Target, a DUF982 domain-containing protein: MEVQSMLLNDVKWEKPVTISLQNGAPRIFNGVYEAFDFLQHEWPARGDRAHEQALRLCRASLMGDVAGEIARTAFVAASRQAHCLMEDKAEAPNTIAS

Starting antibody Fv: VH: QVQLQESGPGLVKPSETLSLTCTVSGFSIKGQSWHWVRQAPGKGLEWLGVIFDADLPFYNTPFTSRLTISVDTSKNQFSLKLSSVTAADTAVYYCARLRVSGIQHWGQGTLVTVSS VL: EIVLTQSPDFQSVTPKEKVTITCRASQSVRNYLHWYQQKPDQSPKLLIKHASELASGIPSRFSGSGSGTDFTLTINSLEAEDAATYYCQQALSFQITFGQGTKLEIK

Predicted structure:
């Protein structure tokens, strides 16, 4: 079914994304499927354009249409817009991992 | 099995809008991503843009102000509109199903000439 | 923008010889690098996907290697029908790009 297909196409990122949950605890995302599941079921803010784009690009990656790094960039952008992104000092804004 | 076919006028006047349609058969266009690629005579391949999920387009940077890609799911078609054309837009236009693993399905290609 | 530079632009080759074409990316594309063959008046045809995987229906005389920034397409024992233009293409970034092409002529 769809979940099995998405797991076959799941991409683990070279650099994970960490967000701050509503209780302040960090949550680490190592790949597209984890991020997609969170965006779909656990996203704390109301859906906005960045959230919607992240959902669509993560799904596109899991369907094999785009690289997982594109999904990562969209997830980071949505997390930054929602003010829950925990940024590394070495990570530049708007940088897409290659 | 999966087939893509471009259609539209082969001649367009300068400053007007180039408009092409790609008809997809053997596969549903819904929930997928669809691309346009072109090739000027004697030149290389140039990616123009993509549309995801029928309403999420991304365009190659030089074309962002002139290019529109759209989907008609009821006809299983997606379309290209390129405004304000010049002779530099003369090319063979391909519709394509591009995945992260490459382009396995190309349209036949249609030559569009921009001329007075 | 990720620029792909192919070498050589043109090569005239005797049948049965080995041909090597290179593609260099301006930044790492990991293994998201694909190769296409295009004959005159035809659509491109996918040859190699993910740097080294042979596409369906492609003869085993074709092979690909490399990762990151340096990639090679190899044709062992060239056939007359291999006269064509060859392109590399990256799919790591949203801005899909192709190499400028390498034209092979036989004889």
């Amino acid at each position: 079914m769809e979940v099995q297909s998405m797991l076959l196409n799941d991409v683990k990122w070279e650099k994970p994304v960490t967000i701050s949950l509503q209780n302040g605890a960090p949550r680490i995302f190592n790949g597209v499927y984890e991020a997609f599941d969170f965006l779909q079921h656990e996203w704390p803010a109301r859906g906005d354009r960045a959230h919607e784009q992240a959902l669509r690009l993560c799904r596109a990656s899991l369907m094999g249409d785009v690289a997982g790094e594109i999904a990562r960039t969209a997830f980071v952008a949505a997390s930054r817009q929602a003010h829950c992104l925990m940024e590394d000092k070495a990570e530049a804004p708007n940088t897409i991992a290659s | 099995q999966v087939q893509l076919q471009e259609s539209g006028p082969g001649l367009v006047k300068p400053s007007e809008t180039l408009s092409l349609t790609c008809t997809v058969s053997g596969f549903s266009i819904k929930g997928q991503s669809w691309h346009w690629v072109r090739q000027a005579p004697g030149k290389g391949l140039e990616w123009l843009g993509v549309i995801f999920d029928a309403d999420l387009p991304f365009y190659n940077t030089p074309f962002t102000s002139r290019l529109t890609i759209s989907v008609d799911t009821s006809k299983n078609q997606f379309s290209l509109k390129l405004s304000s054309v010049t002779a530099a837009d003369t090319a063979v236009y391909y519709c394509a199903r591009l995945r992260v693993s490459g382009i396995q399905h190309w349209g036949q290609g249609t030559l569009v000439t921009v001329s007075s | 923008e990720i620029v792909l530079t192919q070498s050589p632009d043109f090569q005239s080759v005797t049948p049965k010889e080995k041909v090597t074409i290179t593609c260099r990316a301006s930044q790492s594309v990991r293994n998201y690098l694909h190769w296409y063959q295009q004959k005159p008046d035809q659509s491109p045809k996918l040859l190699i996907k993910h740097a080294s995987e042979l596409a369906s229906g492609i003869p085993s005389r074709f092979s690909g290697s490399g990762s990151g920034t340096d990639f090679t397409l190899t044709i062992n024992s060239l056939e007359a029908e291999d006269a064509a233009t060859y392109y590399c293409q990256q799919a790591l970034s949203f801005q899909i790009t192709f190499g400028q092409g390498t034209k092979l002529e036989i004889k």

The site is largely helical, spanning target Q53 to I70, with a loop at G64 to A67. The heavy chain (HC) meets that loop and the helix before it, while the light chain (LC) reaches A67, E69, I70 and E14. Numbering is sequential along each chain, and residues without HC or LC belong to the target. All structures here are computed, so every effect on binding is a prediction rather than a measurement.

## Trial 1: HC D53

Q: HC D53, in CDR-H2, only grazes R56. What affinity change is expected from HC D53->E?

A: An increase, and this variant becomes the working design. The glutamate forms salt bridges with R56 and R59, rests against R56 and hydrogen-bonds to it through its own backbone. The extra methylene probably allows a better fit against this basic patch.

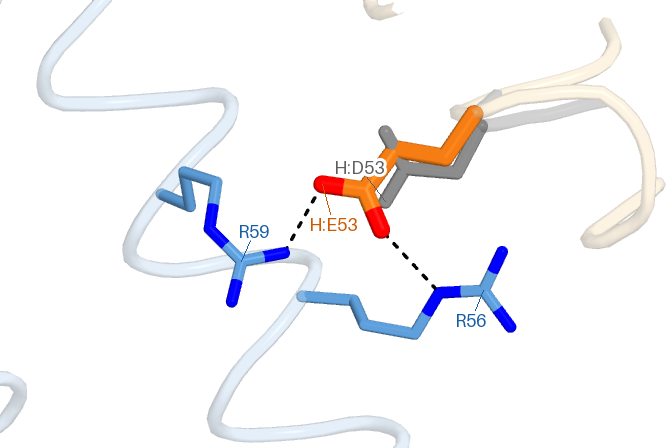
HC D53->E beside R56 and R59, with the old side chain gray, the new one orange and target residues blue. Each close-up shows one of several predicted models, with close polar atoms joined by dashes; the description keeps to bonds found in a majority of the models.

## Trial 2: HC R97

Q: HC R97, in CDR-H3, forms a salt bridge with D65. Would HC R97->E change how the antibody binds?

A: Yes, it is predicted to bind far more weakly, so arginine stays. The variant cannot be placed reliably on the target. Replacing an attraction to D65 with a repulsion is the likely cause.

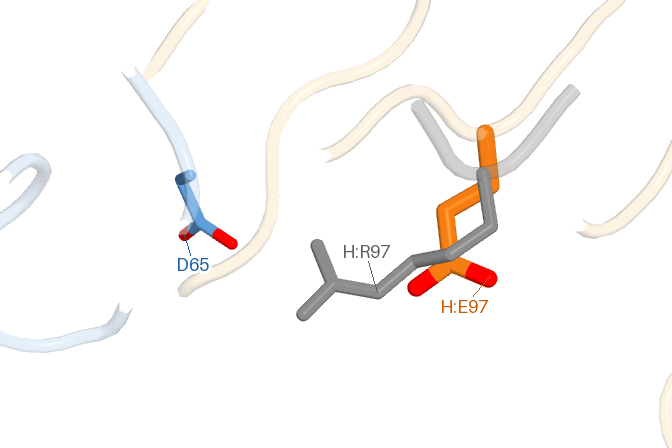
HC R97->E with target D65.

## Trial 3: HC G31 and HC F52

Q: HC G31 brushes M63, and HC F52 lies against L57, A60 and V66. Would HC G31->W with HC F52->M help or hurt?

A: Neither, really, in the prediction, and neither is kept. The tryptophan only skims R59 and M63. The methionine holds L57 and V66 but loses A60, while LC F94 gains V66. These small shifts may offset each other.

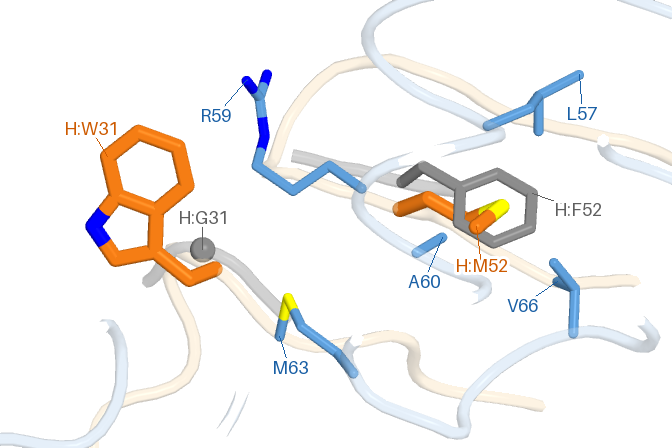
HC G31->W and HC F52->M with target L57, R59, A60, M63 and V66.

## Trial 4: HC S33

Q: HC S33, in CDR-H1, sits against D65 and hydrogen-bonds to it through both backbone and side chain. Can the HC S33->D variant out-bind the working design?

A: No, its predicted binding falls far short, and serine remains. No trustworthy binding arrangement emerges. Aspartate lacks the hydroxyl donor and would probably repel D65.

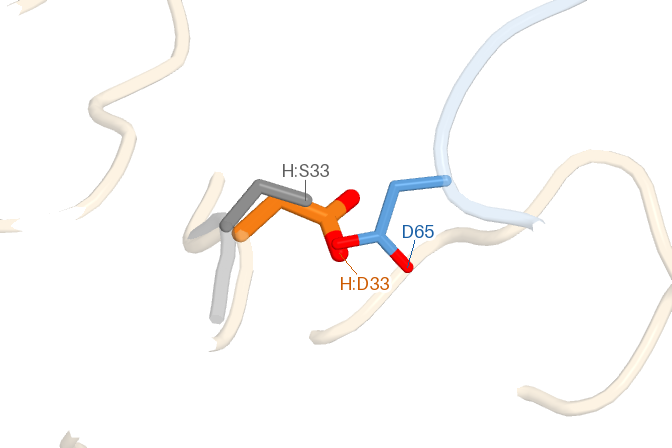
HC S33->D laid onto the earlier design's pose, with target D65.

## Trial 5: HC S33 again

Q: HC S33->F replaces the same partner of D65 with an uncharged ring. Does binding drop?

A: Yes, modelled binding drops steeply, and the substitution is set aside. Again the complex is too uncertain to read. Since a neutral residue also fares badly, serine's small size and hydroxyl are probably what matter.

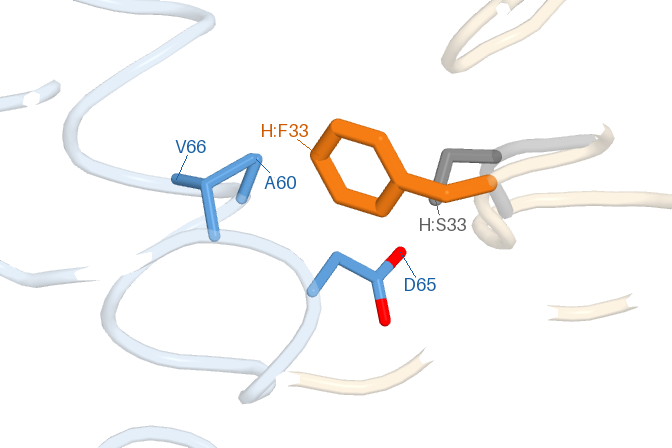
HC S33->F with target A60, D65 and V66.

## Trial 6: LC Q95

Q: LC Q95, in CDR-L3, has no consistent contact with the target. Is LC Q95->P an upgrade or a downgrade?

A: A predicted upgrade, and it joins the working design. Proline makes no consistent contact either, so contacts do not explain the gain. Its ring may stiffen the loop that presents LC F94 to I70.

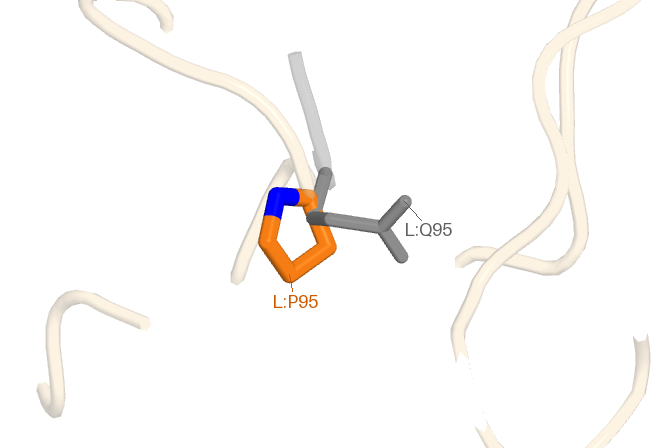
LC Q95->P, with no target residue near enough to draw.

## Trial 7: HC A54

Q: HC A54, in CDR-H2, has no regular partner on the target. What should HC A54->P do to affinity?

A: Nothing to speak of is predicted, and alanine stays. Proline grazes R56, and the HC F52 backbone gains a hydrogen bond to that arginine. Meanwhile HC E53 loses its packing on R56 and both salt bridges, which suggests those contacts can be traded for others.

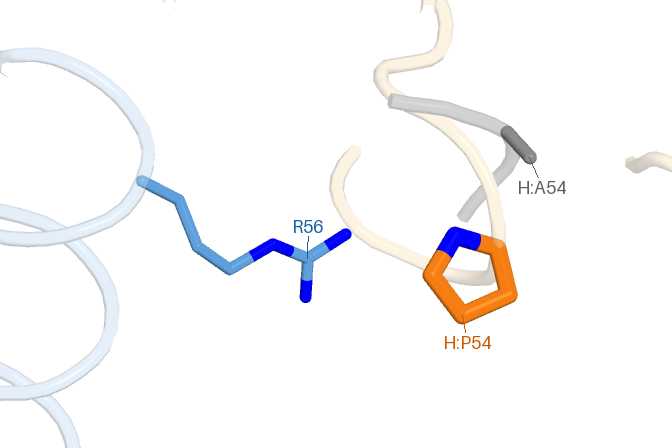
HC A54->P with target R56.

## Trial 8: HC E53 and LC L92

Q: HC E53 pairs with R56 and R59, and LC L92 leans on E69. Would HC E53->Y with LC L92->S bind any differently?

A: Yes, more weakly by prediction, so both are dropped. Tyrosine lies against R56 and hydrogen-bonds to the A60 backbone, but forms no salt bridges. Serine only brushes A67, E69 and I70, and HC S33 loses its backbone bond to D65. Lost charge pairing or lost packing could be responsible, and the two cannot be separated here.

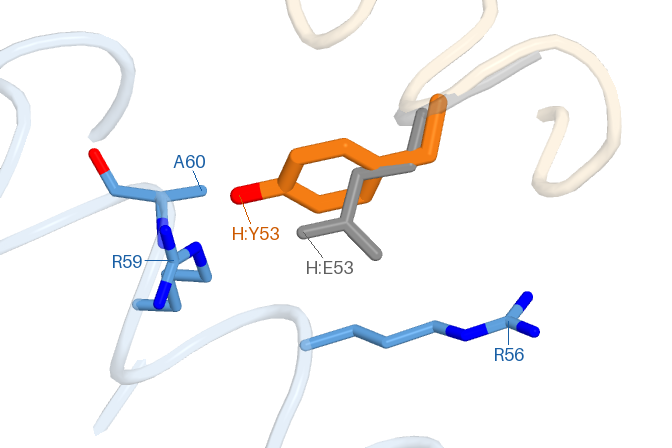
HC E53->Y with target R56, R59 and A60.

## Trial 9: HC F52

Q: The HC F52 ring covers L57, A60 and V66. Would HC F52->L help or hurt the interaction?

A: Neither, as computed, so phenylalanine is retained. Leucine makes only glancing contact with those three residues and R56, while HC F58 takes over Q53 from HC L56. As methionine also suggested, this patch seems to tolerate a smaller hydrophobic side chain.

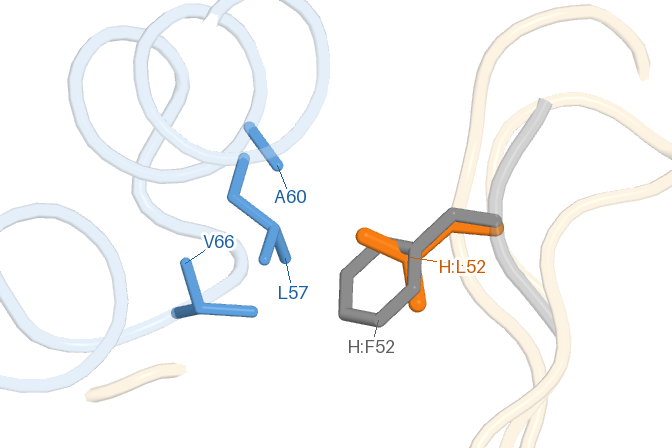
HC F52->L with target L57, A60 and V66.

## Trial 10: HC Q32 and LC Y32

Q: HC Q32 lightly touches M63 and D65, and LC Y32 rests on A67. Can HC Q32->K with LC Y32->N beat the working design?

A: Yes, it is predicted to, and both carry forward. Lysine merely grazes D65, asparagine grazes A67, and HC V100 loses its packing against A67, so the contacts offer no clear explanation. Extra positive charge near D65 might help, but neither substitution is tested alone.

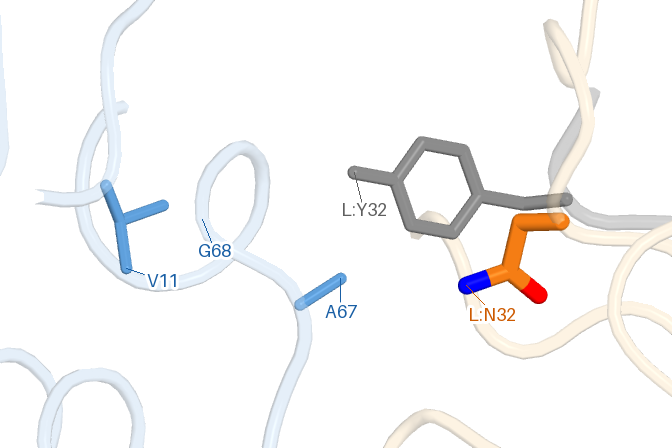
LC Y32->N with target V11, A67 and G68.

## Trial 11: HC S33 and LC F94

Q: HC S33 hydrogen-bonds to D65, and LC F94 sits against I70. With HC S33->M and LC F94->P, does binding drop?

A: Yes, computed binding drops sharply, and neither is adopted. The variant has no dependable placement on the target. Losing the serine fits the earlier results at that position, though removing the ring from I70 may also contribute.

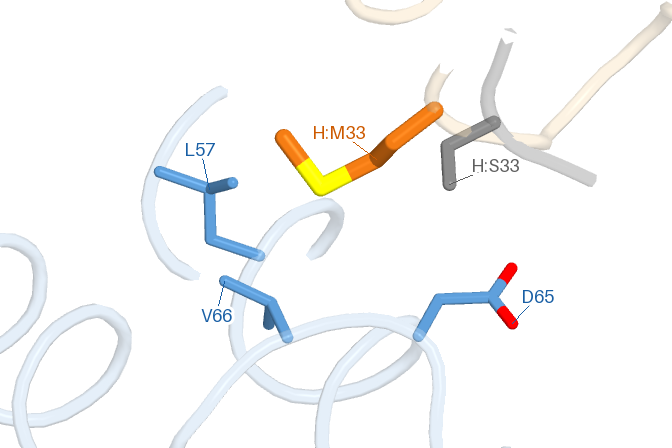
HC S33->M with target L57, D65 and V66.

## Trial 12: HC L56

Q: HC L56, in CDR-H2, lies along Q53 and R56. Is HC L56->F an upgrade or a downgrade?

A: Neither; the prediction is a sideways move, and leucine stays. Phenylalanine keeps both contacts and adds L57. The addition may be worth little because HC F52 and HC F58 already cover that residue.

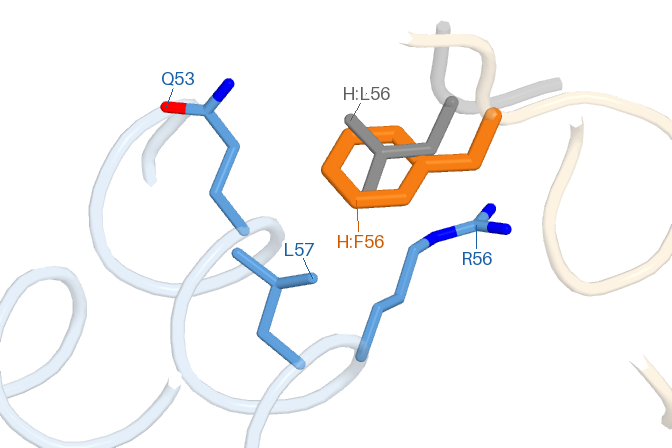
HC L56->F with target Q53, R56 and L57.

## Trial 13: HC F58

Q: HC F58 presses against L57. What is the expected affinity change for HC F58->S?

A: A decrease, so the ring is kept. Serine hydrogen-bonds to Q53 but gives up L57. HC L56 gains R49, while HC E53 loses its packing and salt bridge with R56. One polar contact probably cannot repay the lost hydrophobic cover.

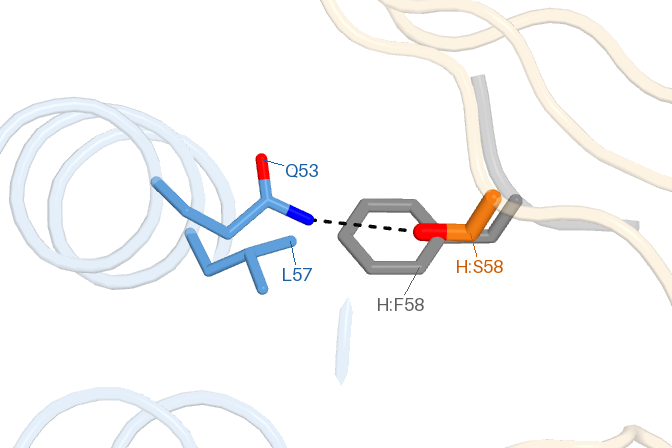
HC F58->S with target Q53 and L57.

## Trial 14: HC F52 and HC V100

Q: HC F52 meets L57, A60 and V66. HC V100, in CDR-H3, nestles against G64 and V66, with a backbone-to-backbone hydrogen bond to G64. Would HC F52->W with HC V100->Y alter binding?

A: Yes, predicted binding is far weaker, and the working design stands. Tryptophan retains only A60. Tyrosine keeps both G64 contacts, reaches M6, L7 and D10, and hydrogen-bonds to the L7 backbone, while HC R99 gains a bond to the G64 backbone. Yet both substituted positions lose V66. The larger rings may fit this surface poorly, though neither can be singled out.

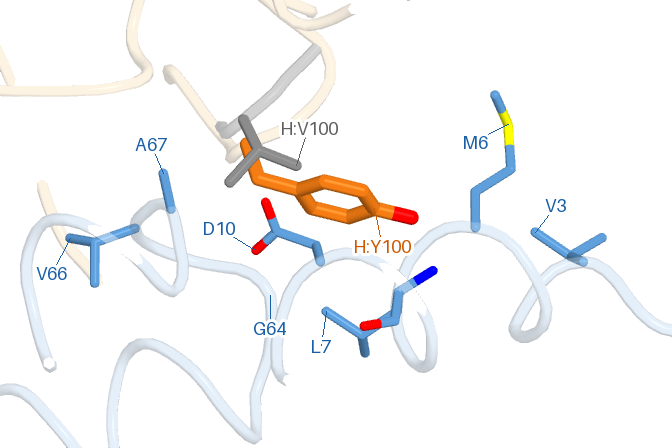
HC V100->Y with target V3, M6, L7, D10, G64, V66 and A67.

## Trial 15: HC R99

Q: HC R99 forms a salt bridge with D65, lies on G64 and hydrogen-bonds to the M63 backbone. Would HC R99->K help or hurt?

A: Neither, as modelled, and arginine remains. Lysine keeps only the G64 contact. Positive charge nearby may be enough while HC R97 still pairs with D65.

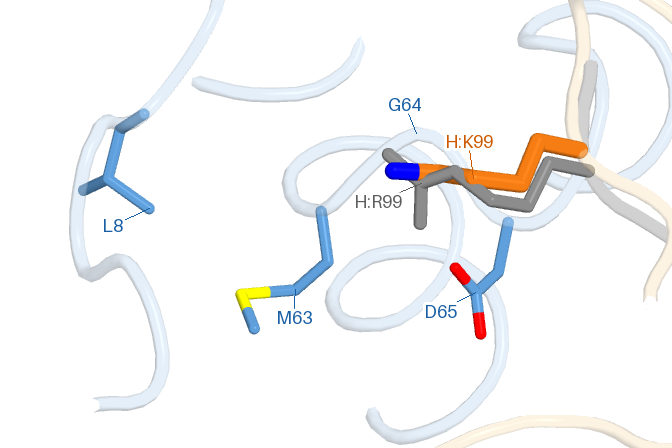
HC R99->K with target L8, M63, G64 and D65.

## Trial 16: HC A54 and LC L92

Q: HC A54 makes no lasting contact, and LC L92 rests on E69. Can HC A54->P with LC L92->Y out-bind the working design?

A: Yes, in the prediction it can, and both are kept. Proline grazes R56, and tyrosine lies against E69. LC R30 gains hydrogen bonds to the N9 and K12 backbones and LC H50 meets M6, while HC E53 loses its packing and salt bridge with R56. Proline alone changes little in trial 7, so tyrosine may be the contributor, perhaps by reseating the light chain, but that comparison uses an earlier working design.

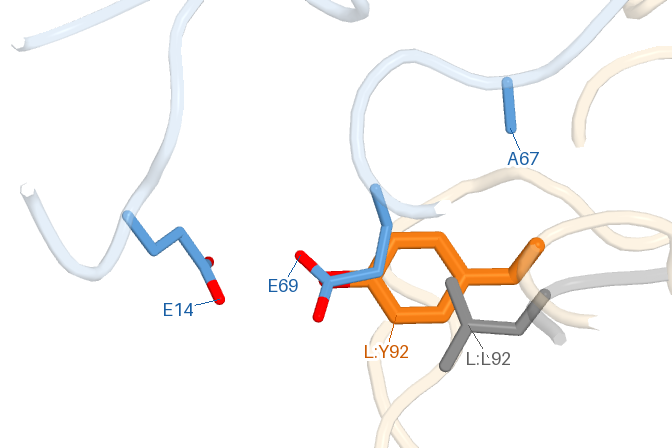
LC L92->Y with target E14, A67 and E69.

## Trial 17: HC P54

Q: HC P54 just reaches R56. Judge HC P54->E: does binding drop?

A: No, predicted binding holds steady, and proline stays. Glutamate finds no consistent partner. HC E53 regains its packing and salt bridge with R56 and HC S33 settles against D65, but LC R30 loses N9 and LC H50 loses M6. The gains and losses plausibly balance.

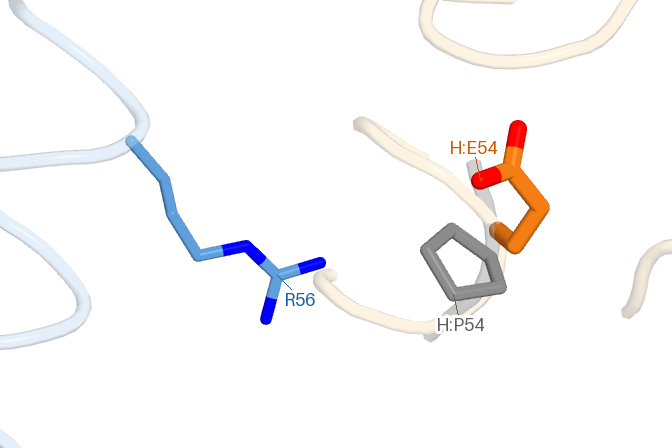
HC P54->E with target R56.

## What the target wants

The best design overall comes from trial 16 and is predicted to bind far better than the start. It carries HC Q32->K, HC D53->E, HC A54->P, LC Y32->N, LC L92->Y and LC Q95->P.

Its sequence: VH: QVQLQESGPGLVKPSETLSLTCTVSGFSIKGKSWHWVRQAPGKGLEWLGVIFEPDLPFYNTPFTSRLTISVDTSKNQFSLKLSSVTAADTAVYYCARLRVSGIQHWGQGTLVTVSS VL: EIVLTQSPDFQSVTPKEKVTITCRASQSVRNNLHWYQQKPDQSPKLLIKHASELASGIPSRFSGSGSGTDFTLTINSLEAEDAATYYCQQAYSFPITFGQGTKLEIK

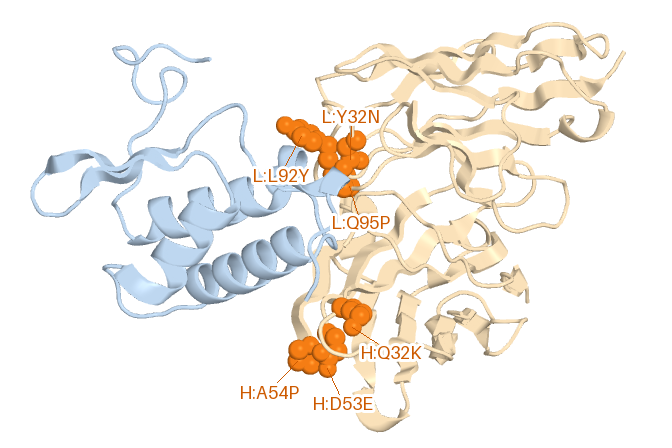
The final complex, with the target pale blue, the binder pale orange and side chains that differ from the start as orange spheres.

The predictions favor surrounding D65 with hydrogen-bond donors and positive charge: a small hydroxyl at HC S33, arginine at HC 97, and arginine or lysine at HC 99. Beside R56, they prefer glutamate to aspartate at HC 53, although in the best design it keeps only its backbone hydrogen bond and HC D55 supplies the salt bridge.

Over L57, A60 and V66, they favor hydrophobic cover, with a ring at HC 58, phenylalanine or a somewhat smaller nonpolar residue at HC 52, and the compact HC V100 retained. In CDR-L3, the favored arrangement has LC Y92 on E69, LC F94 on I70 and proline at LC 95. HC K32 and LC N32 are supported only as a pair.

The predictions argue against acidic side chains facing D65, bulk at HC 33, a small polar residue at HC 58, and enlarging HC 52 and HC 100 together.